# Fitting an antibody to a helical site on an XRE family regulator

How can an antibody cover nonpolar side chains while accommodating the charged ones around them? This largely helical site on an XRE family transcriptional regulator from Pseudomonadota sets isoleucine, valine and alanine among lysine, arginine and aspartate. Burying the first group is generally favorable, whereas burying the second without partners costs energy.

Target sequence: MKQMTDGKIAHITPADGNIFADLGVAADEAQQLKQQAEQEAAQLLNLKRQLMNEIAGWIDEHHLKQAEVARRLHISRPRVSDVVNQKTSKFTLDALVLMLARLGKPVTLQVG

Starting antibody Fv: VH: QVQLQESGPGLVKPSETLSLTCTVSGFSGSFTYDHWVRQAPGKGLEWLGVIVDGEDPHYNTPFTSRLTISVDTSKNQFSLKLSSVTAADTAVYYCARKPIPSNDHWGQGTLVTVSS VL: EIVLTQSPDFQSVTPKEKVTITCRASQSVENDLHWYQQKPDQSPKLLIKHASTLVSGIPSRFSGSGSGTDFTLTINSLEAEDAATYYCQQDSDKILTFGQGTKLEIK

Predicted complex (target, then binder):
């Protein structure tokens, strides 16, 4: 449990036993928050990869060459390669949704 | 089933050009990433380069002046030429193809020895 | 150039034990880090893609974790057939690189 609305810290002064106990508790909470943030980032990457897989599957089903994909998606050839190789940091979710719309595959959402 | 097979001379003299061909069979798909990777005896894997969709080559930095990767689409082949070879270029050479959306496919590798 | 440094270079391991291999990148590769297994006289075989995605057909005792610069391949209960050399590989930029390899032997 973190009670960080105010304090701060407190005074991290050197060298008392309470400081060691406080530091131990803070380290445990910091580790838990790091793990949760990593899990949330992984969920976002999974969503992007699902959309990228749909684009790649459509490309493969229609036997398209890189240049044709670039024209249909209104993106450069390097960006086509980035989609196919799942370079998730190169795209936002909205860019991927728009690309699928341009291929005639509109995206709908379900929130669990 | 997709199969890749490297072919070419197993012995090359120093200063000459190493030339290998990868023949692909059983592949039926969209555009591809065609790679060459080598492994000196007892050493690790070294990526040489890729050609994307038969048109767009990218080479590892030490090889940019010596390496050419090309494609013959009509024969379903891609090739490697490495010029000005030395004994340091002795290795097992692998070809690999990464089709979308599948995983990659690798050849069995072929040993090329550079020796007088 | 993105350099991948594996640790350890070599490990002798008792069957059924947990094995951990690390890979550290010289700069962030996000999750564009993959793991290969290579047995003697064989081509490399992809085990894990994008840091943590197990390839179809690979035993579930293999797993991967990490992002950014620090990555781990884990074999939770080592089998005799897992004796091999393992490589991490990144494709975050145009120039692909492999780690130097980690050789596993069975005690």
């Amino acid at each position: 449990m973190k009670q960080m609305t105010d304090g701060k810290i407190a005074h991290i002064t050197p060298a008392d036993g309470n400081i060691f106990a406080d530091l131990g508790v803070a380290a445990d909470e910091a580790q838990q928050l790091k793990q949760q943030a990593e899990q949330e980032a992984a969920q976002l990457l999974n969503l992007k990869r699902q959309l990228m897989n749909e684009i790649a599957g459509w490309i493969d089903e229609h036997h398209l060459k890189q240049a044709e994909v670039a024209r249909r998606l209104h993106i450069s050839r390097p960006r086509v390669s980035d989609v196919v190789n799942q370079k998730t940091s190169k795209f936002t979710l909205d860019a991927l949704v728009l690309m699928l719309a341009r291929l005639g595959k509109p995206v709908t959402l379900q929130v669990g | 089933q997709v199969q890749l097979q490297e072919s070419g001379p197993g012995l090359v003299k120093p200063s000459e050009t190493l030339s290998l061909t990868c023949t692909v069979s059983g592949f039926s798909g969209s555009f591809t990433y065609d790679h060459w990777v080598r492994q000196a005896p007892g050493k690790g894997l070294e990526w040489l380069g890729v050609i994307v969709d038969g048109e767009d080559p990218h080479y590892n930095t030490p090889f940019t002046s010596r390496l050419t990767i090309s494609v013959d689409t009509s024969k379903n082949q891609f090739s490697l030429k490495l010029s000005s070879v030395t004994a340091a270029d002795t290795a097992v050479y692998y070809c690999a193809r990464k089709p979308i959306p599948s995983n990659d496919h690798w050849g069995q590798g072929t040993l090329v020895t550079v020796s007088s | 150039e993105i350099v991948l440094t594996q640790s350890p270079d070599f490990q002798s391991v008792t069957p059924k034990e947990k094995v951990t291999i690390t890979c550290r990148a010289s700069q962030s590769v996000e999750n564009d880090l993959h793991w290969y297994q290579q047995k003697p006289d064989q081509s490399p075989k992809l085990l894990i893609k994008h840091a943590s995605t197990l390839v179809s057909g690979i035993p579930s005792r293999f797993s991967g974790s990490g992002s950014g610069t620090d990555f781990t391949l884990t074999i939770n209960s080592l089998e005799a057939e897992d004796a091999a050399t393992y490589y991490c590989q990144q494709d975050s930029d145009k120039i692909l690189t492999f780690g130097q390899g980690t050789k596993l032997e069975i005690k």

None of these antibodies has been made or assayed; all structures and binding outcomes are computed. HC and LC mark the binder's heavy and light chains, numbered sequentially rather than by an antibody scheme. Each variant is compared with its parent sequence, the best design so far.

## HC Y33F

Is this variant's predicted binding stronger or weaker? Stronger. In CDR-H1, HC Tyr33 hydrogen-bonds to target Ser81 and Asn85 and rests against Val84. Phenylalanine gives up the bonds but packs against those same residues, while HC Phe31 loses contact with target Lys65 and Val84. The hydroxyl's bonds may not repay the cost of removing it from water. The substitution is kept.

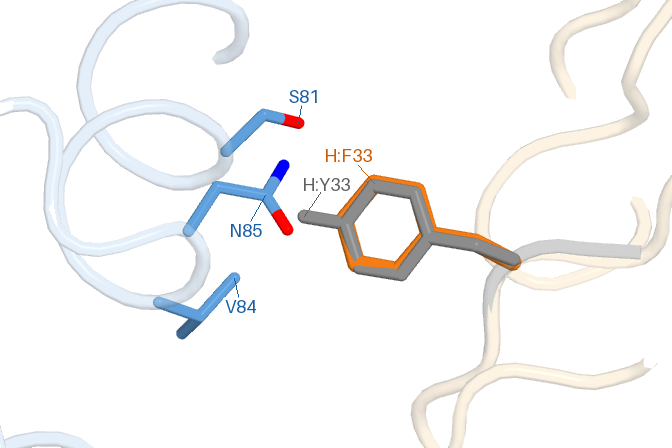
HC Y33F beside target Ser81, Val84 and Asn85, with the old side chain gray, the new one orange and target residues blue. Each close-up shows one of several predicted models, with close polar atoms joined by dashes; some don't hold up in repeat predictions, and the text doesn't count them.

## LC D32P

Would this variant be expected to bind better or worse than the parent sequence? Far worse. LC Asp32 in CDR-L1 lies against target Lys87; with proline, the antibody cannot be reliably placed on the target. Proline removes a negative charge and restricts the backbone, either of which could be responsible. Aspartate stays.

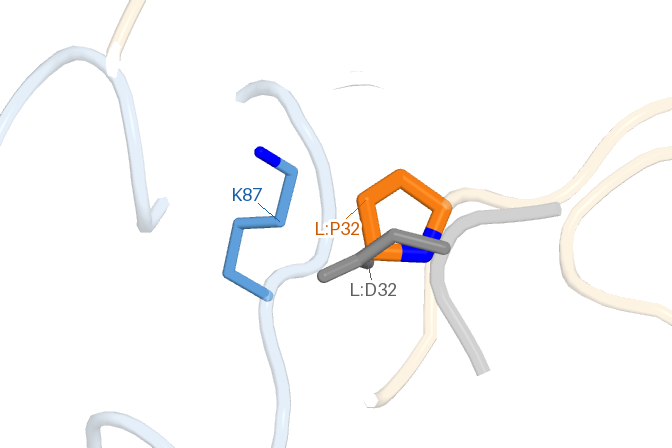
LC D32P, laid onto the parent's pose, beside target Lys87.

## HC P101T

Does this substitution hurt predicted binding? No, it helps. HC Pro101 in CDR-H3 touches target Asp60. Threonine keeps that contact, adds a hydrogen bond to it and reaches target Ala56. The CDR-H1 backbone also gains bonds to target Asp60 and His63, although HC Lys98 loses its bond to target Asn85. Offering the carboxylate a donor, which proline lacks, plausibly explains the gain. Threonine is carried forward.

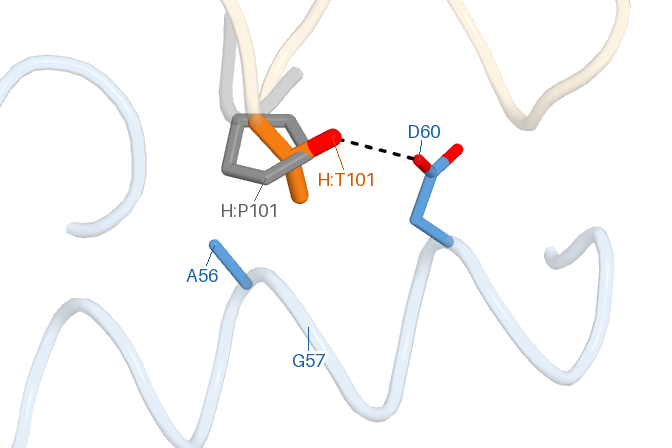
HC P101T with target Ala56, Gly57 and Asp60.

## HC S28T + HC F33Q + HC I100R + LC K94L

Which word fits this variant's modelled binding, stronger or weaker? Weaker, by a wide margin. In the parent, HC Phe33 covers target Ser81, Val84 and Asn85, and HC Ile100 in CDR-H3 covers target Ala56, Ile59, Asp60 and Val84. HC Ser28 only grazes target His63, and LC Lys94 has no lasting partner.

The variant yields no dependable complex. Placing glutamine and arginine against nonpolar surface is a likely cause, but no substitution is isolated, and none is kept.

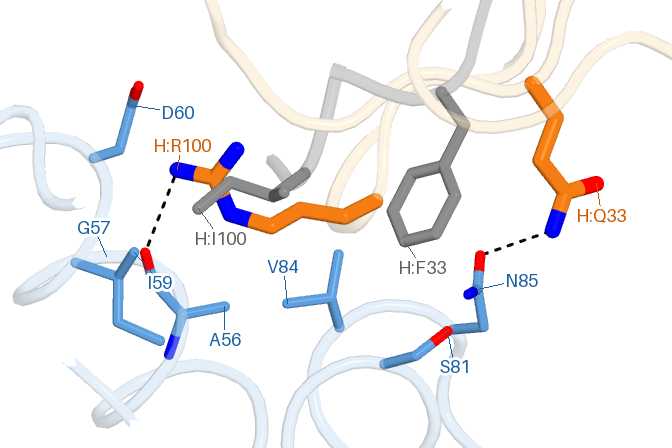
HC I100R + HC F33Q with target Ala56, Ile59, Asp60, Ser81, Val84 and Asn85.

## HC H58N + HC I100V + LC E30Y + LC T53L

Is this variant predicted to bind better or worse than its parent? Better. The smaller HC Val100 retains isoleucine's contacts with target Ala56, Ile59 and Val84 but leaves Asp60. LC Tyr30 packs against target Ser89 where glutamate made a hydrogen bond. In CDR-L2, LC Leu53 settles against target Arg49, which threonine hardly reached. HC position 58 makes no steady contact either way.

Elsewhere, HC Val52 and HC Glu55 gain packing with target Gln66 as HC Asp53 loses its bond to that residue's backbone, and LC Asn31 bonds to target Thr88. Improved packing may be the reason, though the credit cannot be divided. All four substitutions join the parent sequence.

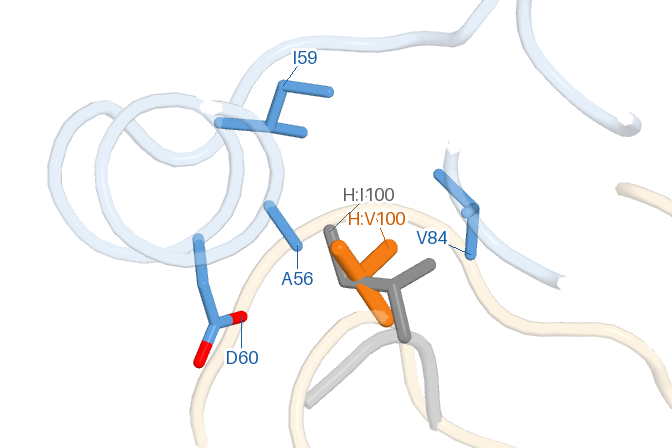
HC I100V with target Ala56, Ile59, Asp60 and Val84.

## HC S30Y

Does tyrosine here harm computed binding? No, it is essentially neutral. HC Ser30 contacts target Ile59 and His63 and bonds through its backbone to target Asp60. Tyrosine retains only His63, and HC Gly29 loses its backbone bond to that histidine. The contacts do not explain why these losses are tolerated. Serine stays.

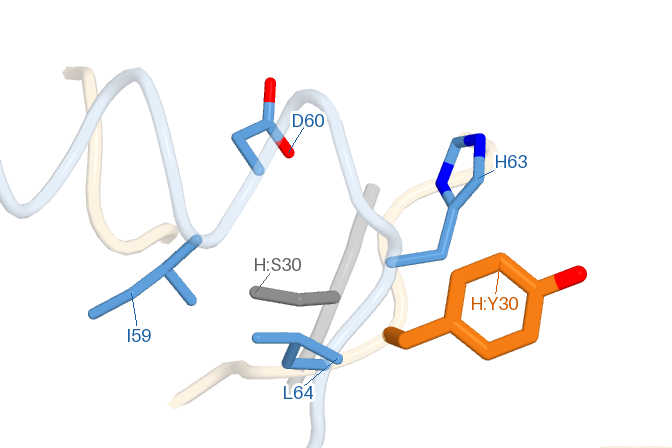
HC S30Y with target Ile59, Asp60, His63 and Leu64.

## LC H50S

Stronger or weaker: what is the prediction for this variant? Weaker. LC His50 in CDR-L2 leans on target Gln86, whereas serine only brushes Gln86 and Arg49. LC Asp32 and LC Asp91 gain salt bridges to target Lys87, but these apparently cannot replace the ring's packing. Histidine is retained.

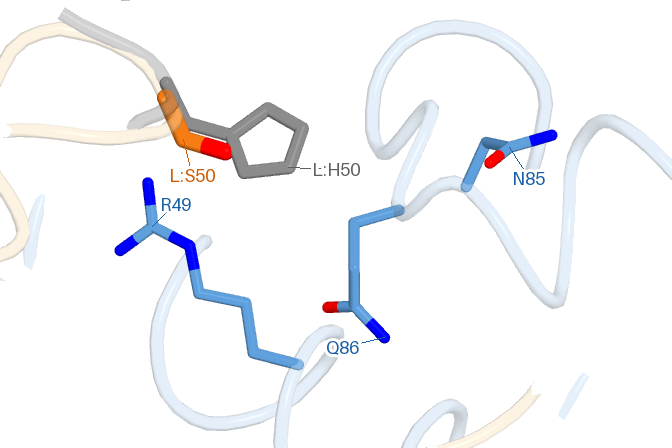
LC H50S with target Arg49, Asn85 and Gln86.

## HC V100L

Should we expect better or worse binding than with the parent sequence? Worse. Like HC Val100, leucine contacts target Ile59 and Val84, but it trades Ala56 for Asp60. Valine and isoleucine both branch next to the backbone and both reach target Ala56, so leucine's more distant branch may fit this patch less well. Valine stays.

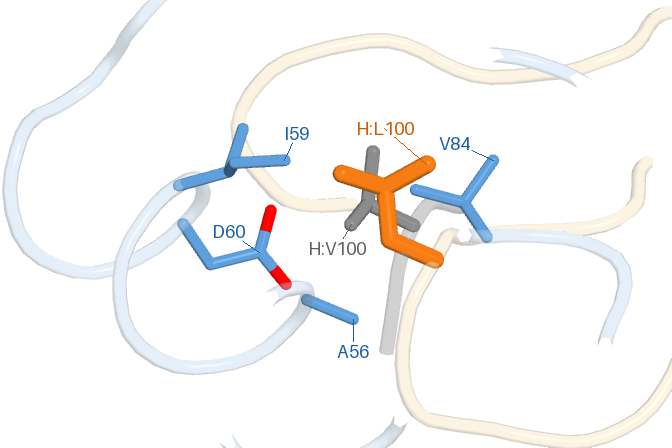
HC V100L with target Ala56, Ile59, Asp60 and Val84.

## LC N31E

Does this substitution cost any predicted affinity? No, it makes little difference. LC Asn31 in CDR-L1 hydrogen-bonds to target Thr88; glutamate instead lies against target Leu45, while LC His50 gains a bond to target Gln86. The exchanges may roughly cancel, and the parent sequence is unchanged.

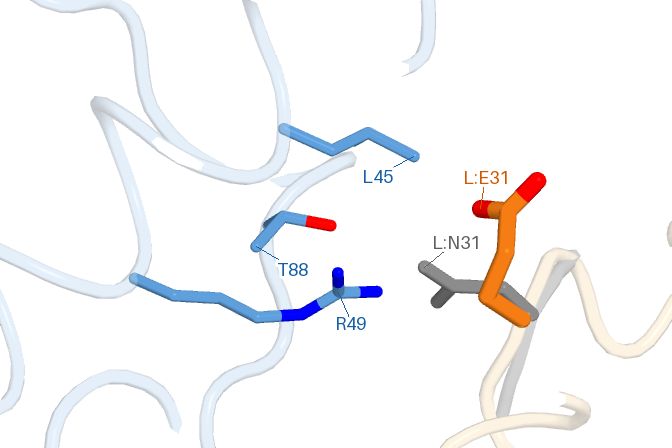
LC N31E with target Leu45, Arg49 and Thr88.

## LC S92Q

Is modelled binding stronger or weaker with glutamine? Neither; it is about equal. Both side chains at this CDR-L3 position merely skim target Lys87 and Lys90, suggesting that extra length finds little to hold. A new bond from LC His50 to the backbone of target Asn85 brings no evident benefit. Serine remains.

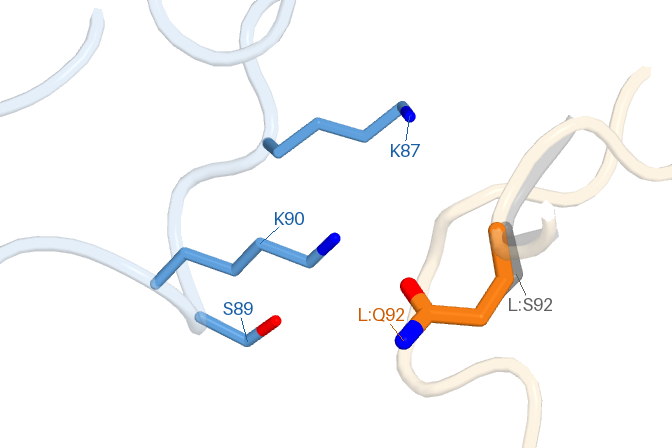
LC S92Q with target Lys87, Ser89 and Lys90.

## HC G29N + HC E55L + HC V100Y + LC Y30L

Does this variant's computed binding come out better or worse than its parent's? Much worse, and no trustworthy bound arrangement emerges. In the parent, the HC Gly29 backbone bonds to target His63, HC Glu55 pairs with target Arg77, HC Val100 occupies the nonpolar patch, and LC Tyr30 covers target Ser89. Crowding by HC Tyr100 is plausible, but the other substitutions could also contribute. The set is dropped.

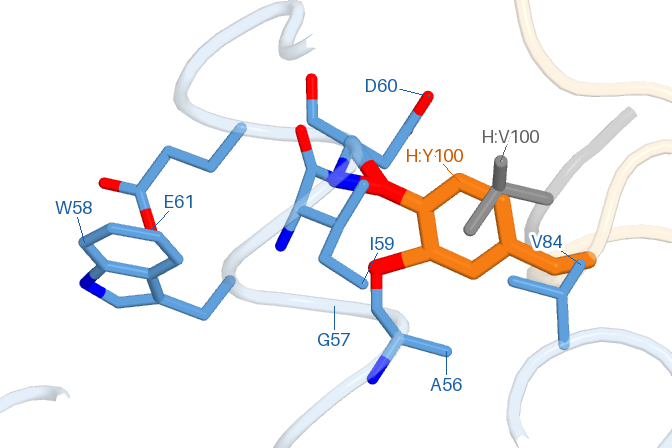
HC V100Y with target residues Ala56 through Glu61 and Val84.

## HC V100F

Does phenylalanine here hurt predicted binding? Yes, severely. The ring keeps valine's contacts with target Ala56, Ile59 and Val84 and adds Asp60. Meanwhile, contact with target Gln66 shifts from HC Val52 and HC Glu55 to HC Asp53. Touching more residues need not mean fitting better: the bulky ring may displace neighboring loops or shield target Asp60 from water. Valine again stays.

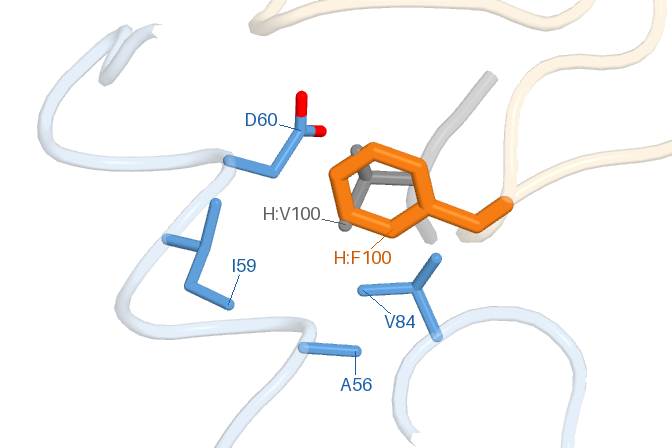
HC V100F with target Ala56, Ile59, Asp60 and Val84.

## HC E55S

Would you call this variant's expected binding stronger or weaker? Neither; it is roughly level. HC Glu55 in CDR-H2 contacts target Gln66 and forms a salt bridge with target Arg77, which serine scarcely reaches. HC Asp53 gains packing with target Lys65 and Gln66 and a bond to the latter's backbone, which may compensate. The substitution is not adopted.

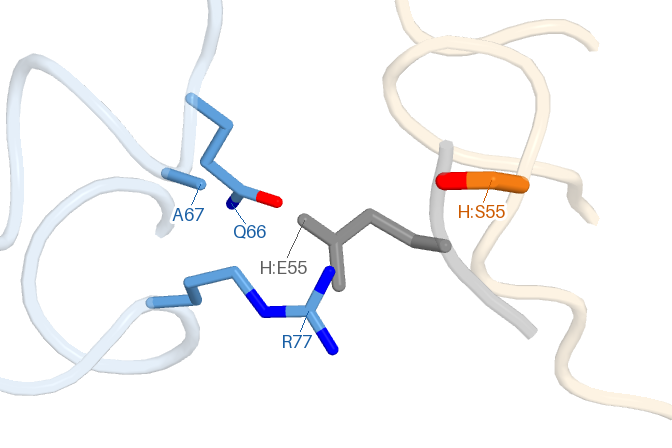
HC E55S with target Gln66, Ala67 and Arg77.

## HC S30T + HC P99G + HC T101I + LC N31D

Is the prediction better or worse than for the parent sequence? Neither; about the same. HC Thr30 loses serine's hold on target Ile59 and Asp60, only grazing His63 and Leu64. HC Gly99 brushes target Val84, where proline had no steady contact. HC Ile101 still covers target Ala56 and Asp60 but lacks threonine's hydrogen bond. LC Asp31 exchanges the bond to target Thr88 for a salt bridge with target Arg49. Gains may be masking losses, so no single substitution can be called neutral. None is carried forward.

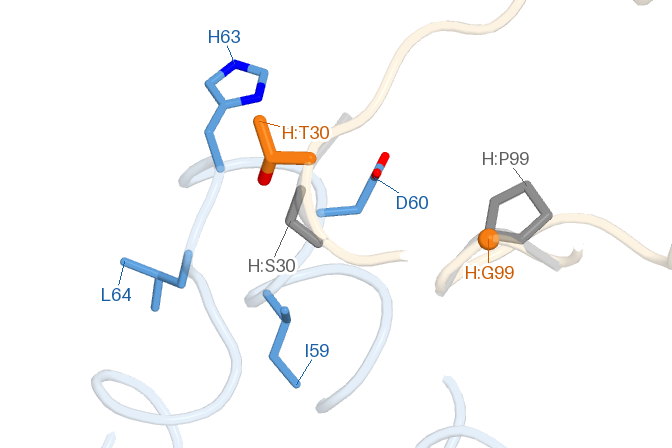
HC S30T + HC P99G with target Ile59, Asp60, His63 and Leu64.

## HC D53E

Does a longer acid here impair modelled binding? No, the effect is negligible. Aspartate and glutamate at this CDR-H2 position both form a salt bridge with target Lys65, whose flexibility probably accommodates the added length. Aspartate is retained.

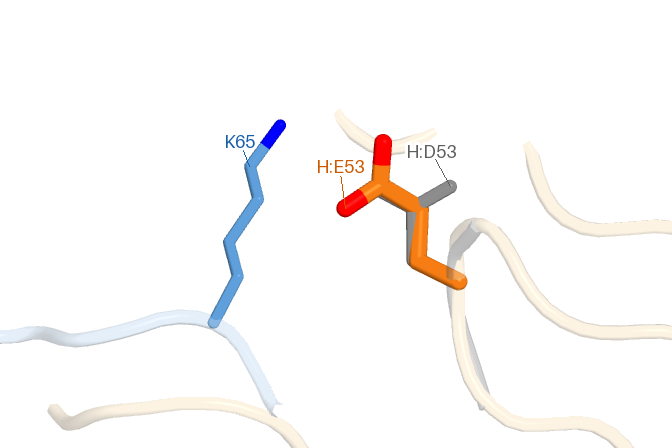
HC D53E with target Lys65.

## What this target wants from a binder

The best design carries HC Y33F + HC H58N + HC I100V + HC P101T + LC E30Y + LC T53L. It is predicted to bind far better than the starting antibody, with a confidently modelled interface.

Final sequence: VH: QVQLQESGPGLVKPSETLSLTCTVSGFSGSFTFDHWVRQAPGKGLEWLGVIVDGEDPNYNTPFTSRLTISVDTSKNQFSLKLSSVTAADTAVYYCARKPVTSNDHWGQGTLVTVSS VL: EIVLTQSPDFQSVTPKEKVTITCRASQSVYNDLHWYQQKPDQSPKLLIKHASLLVSGIPSRFSGSGSGTDFTLTINSLEAEDAATYYCQQDSDKILTFGQGTKLEIK

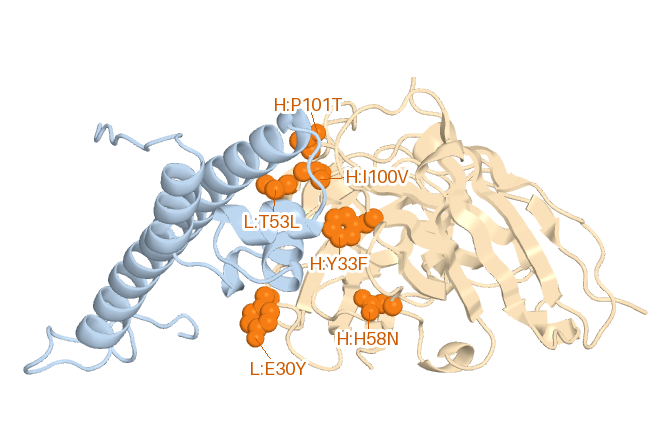
The final complex, with the target pale blue, the binder pale orange and side chains that differ from the start as orange spheres.

The predictions favor a closely fitted nonpolar center. A compact, beta-branched residue suits HC position 100 against target Ala56, Ile59 and Val84. Phenylalanine is preferred to tyrosine at HC position 33, over target Ser81 and Val84, while HC Phe31 covers target Ile59, Lys65, Gln66 and Val80. Alongside, they favor a small hydrogen-bond donor, threonine, over proline at HC position 101, facing target Asp60.

On the light chain, they favor keeping LC His50 against target Gln86 and LC Asp32 against target Lys87. LC Tyr30 and LC Leu53 supply packing, though they are supported only as part of a group. Either acid serves at HC position 53, and the single substitutions tried at HC positions 30 and 55 and LC positions 31 and 92 change little.

The predictions argue against leucine and especially phenylalanine at HC position 100, proline at LC position 32 and serine at LC position 50. With less certainty, they also discourage bringing charged or large polar side chains into the nonpolar center.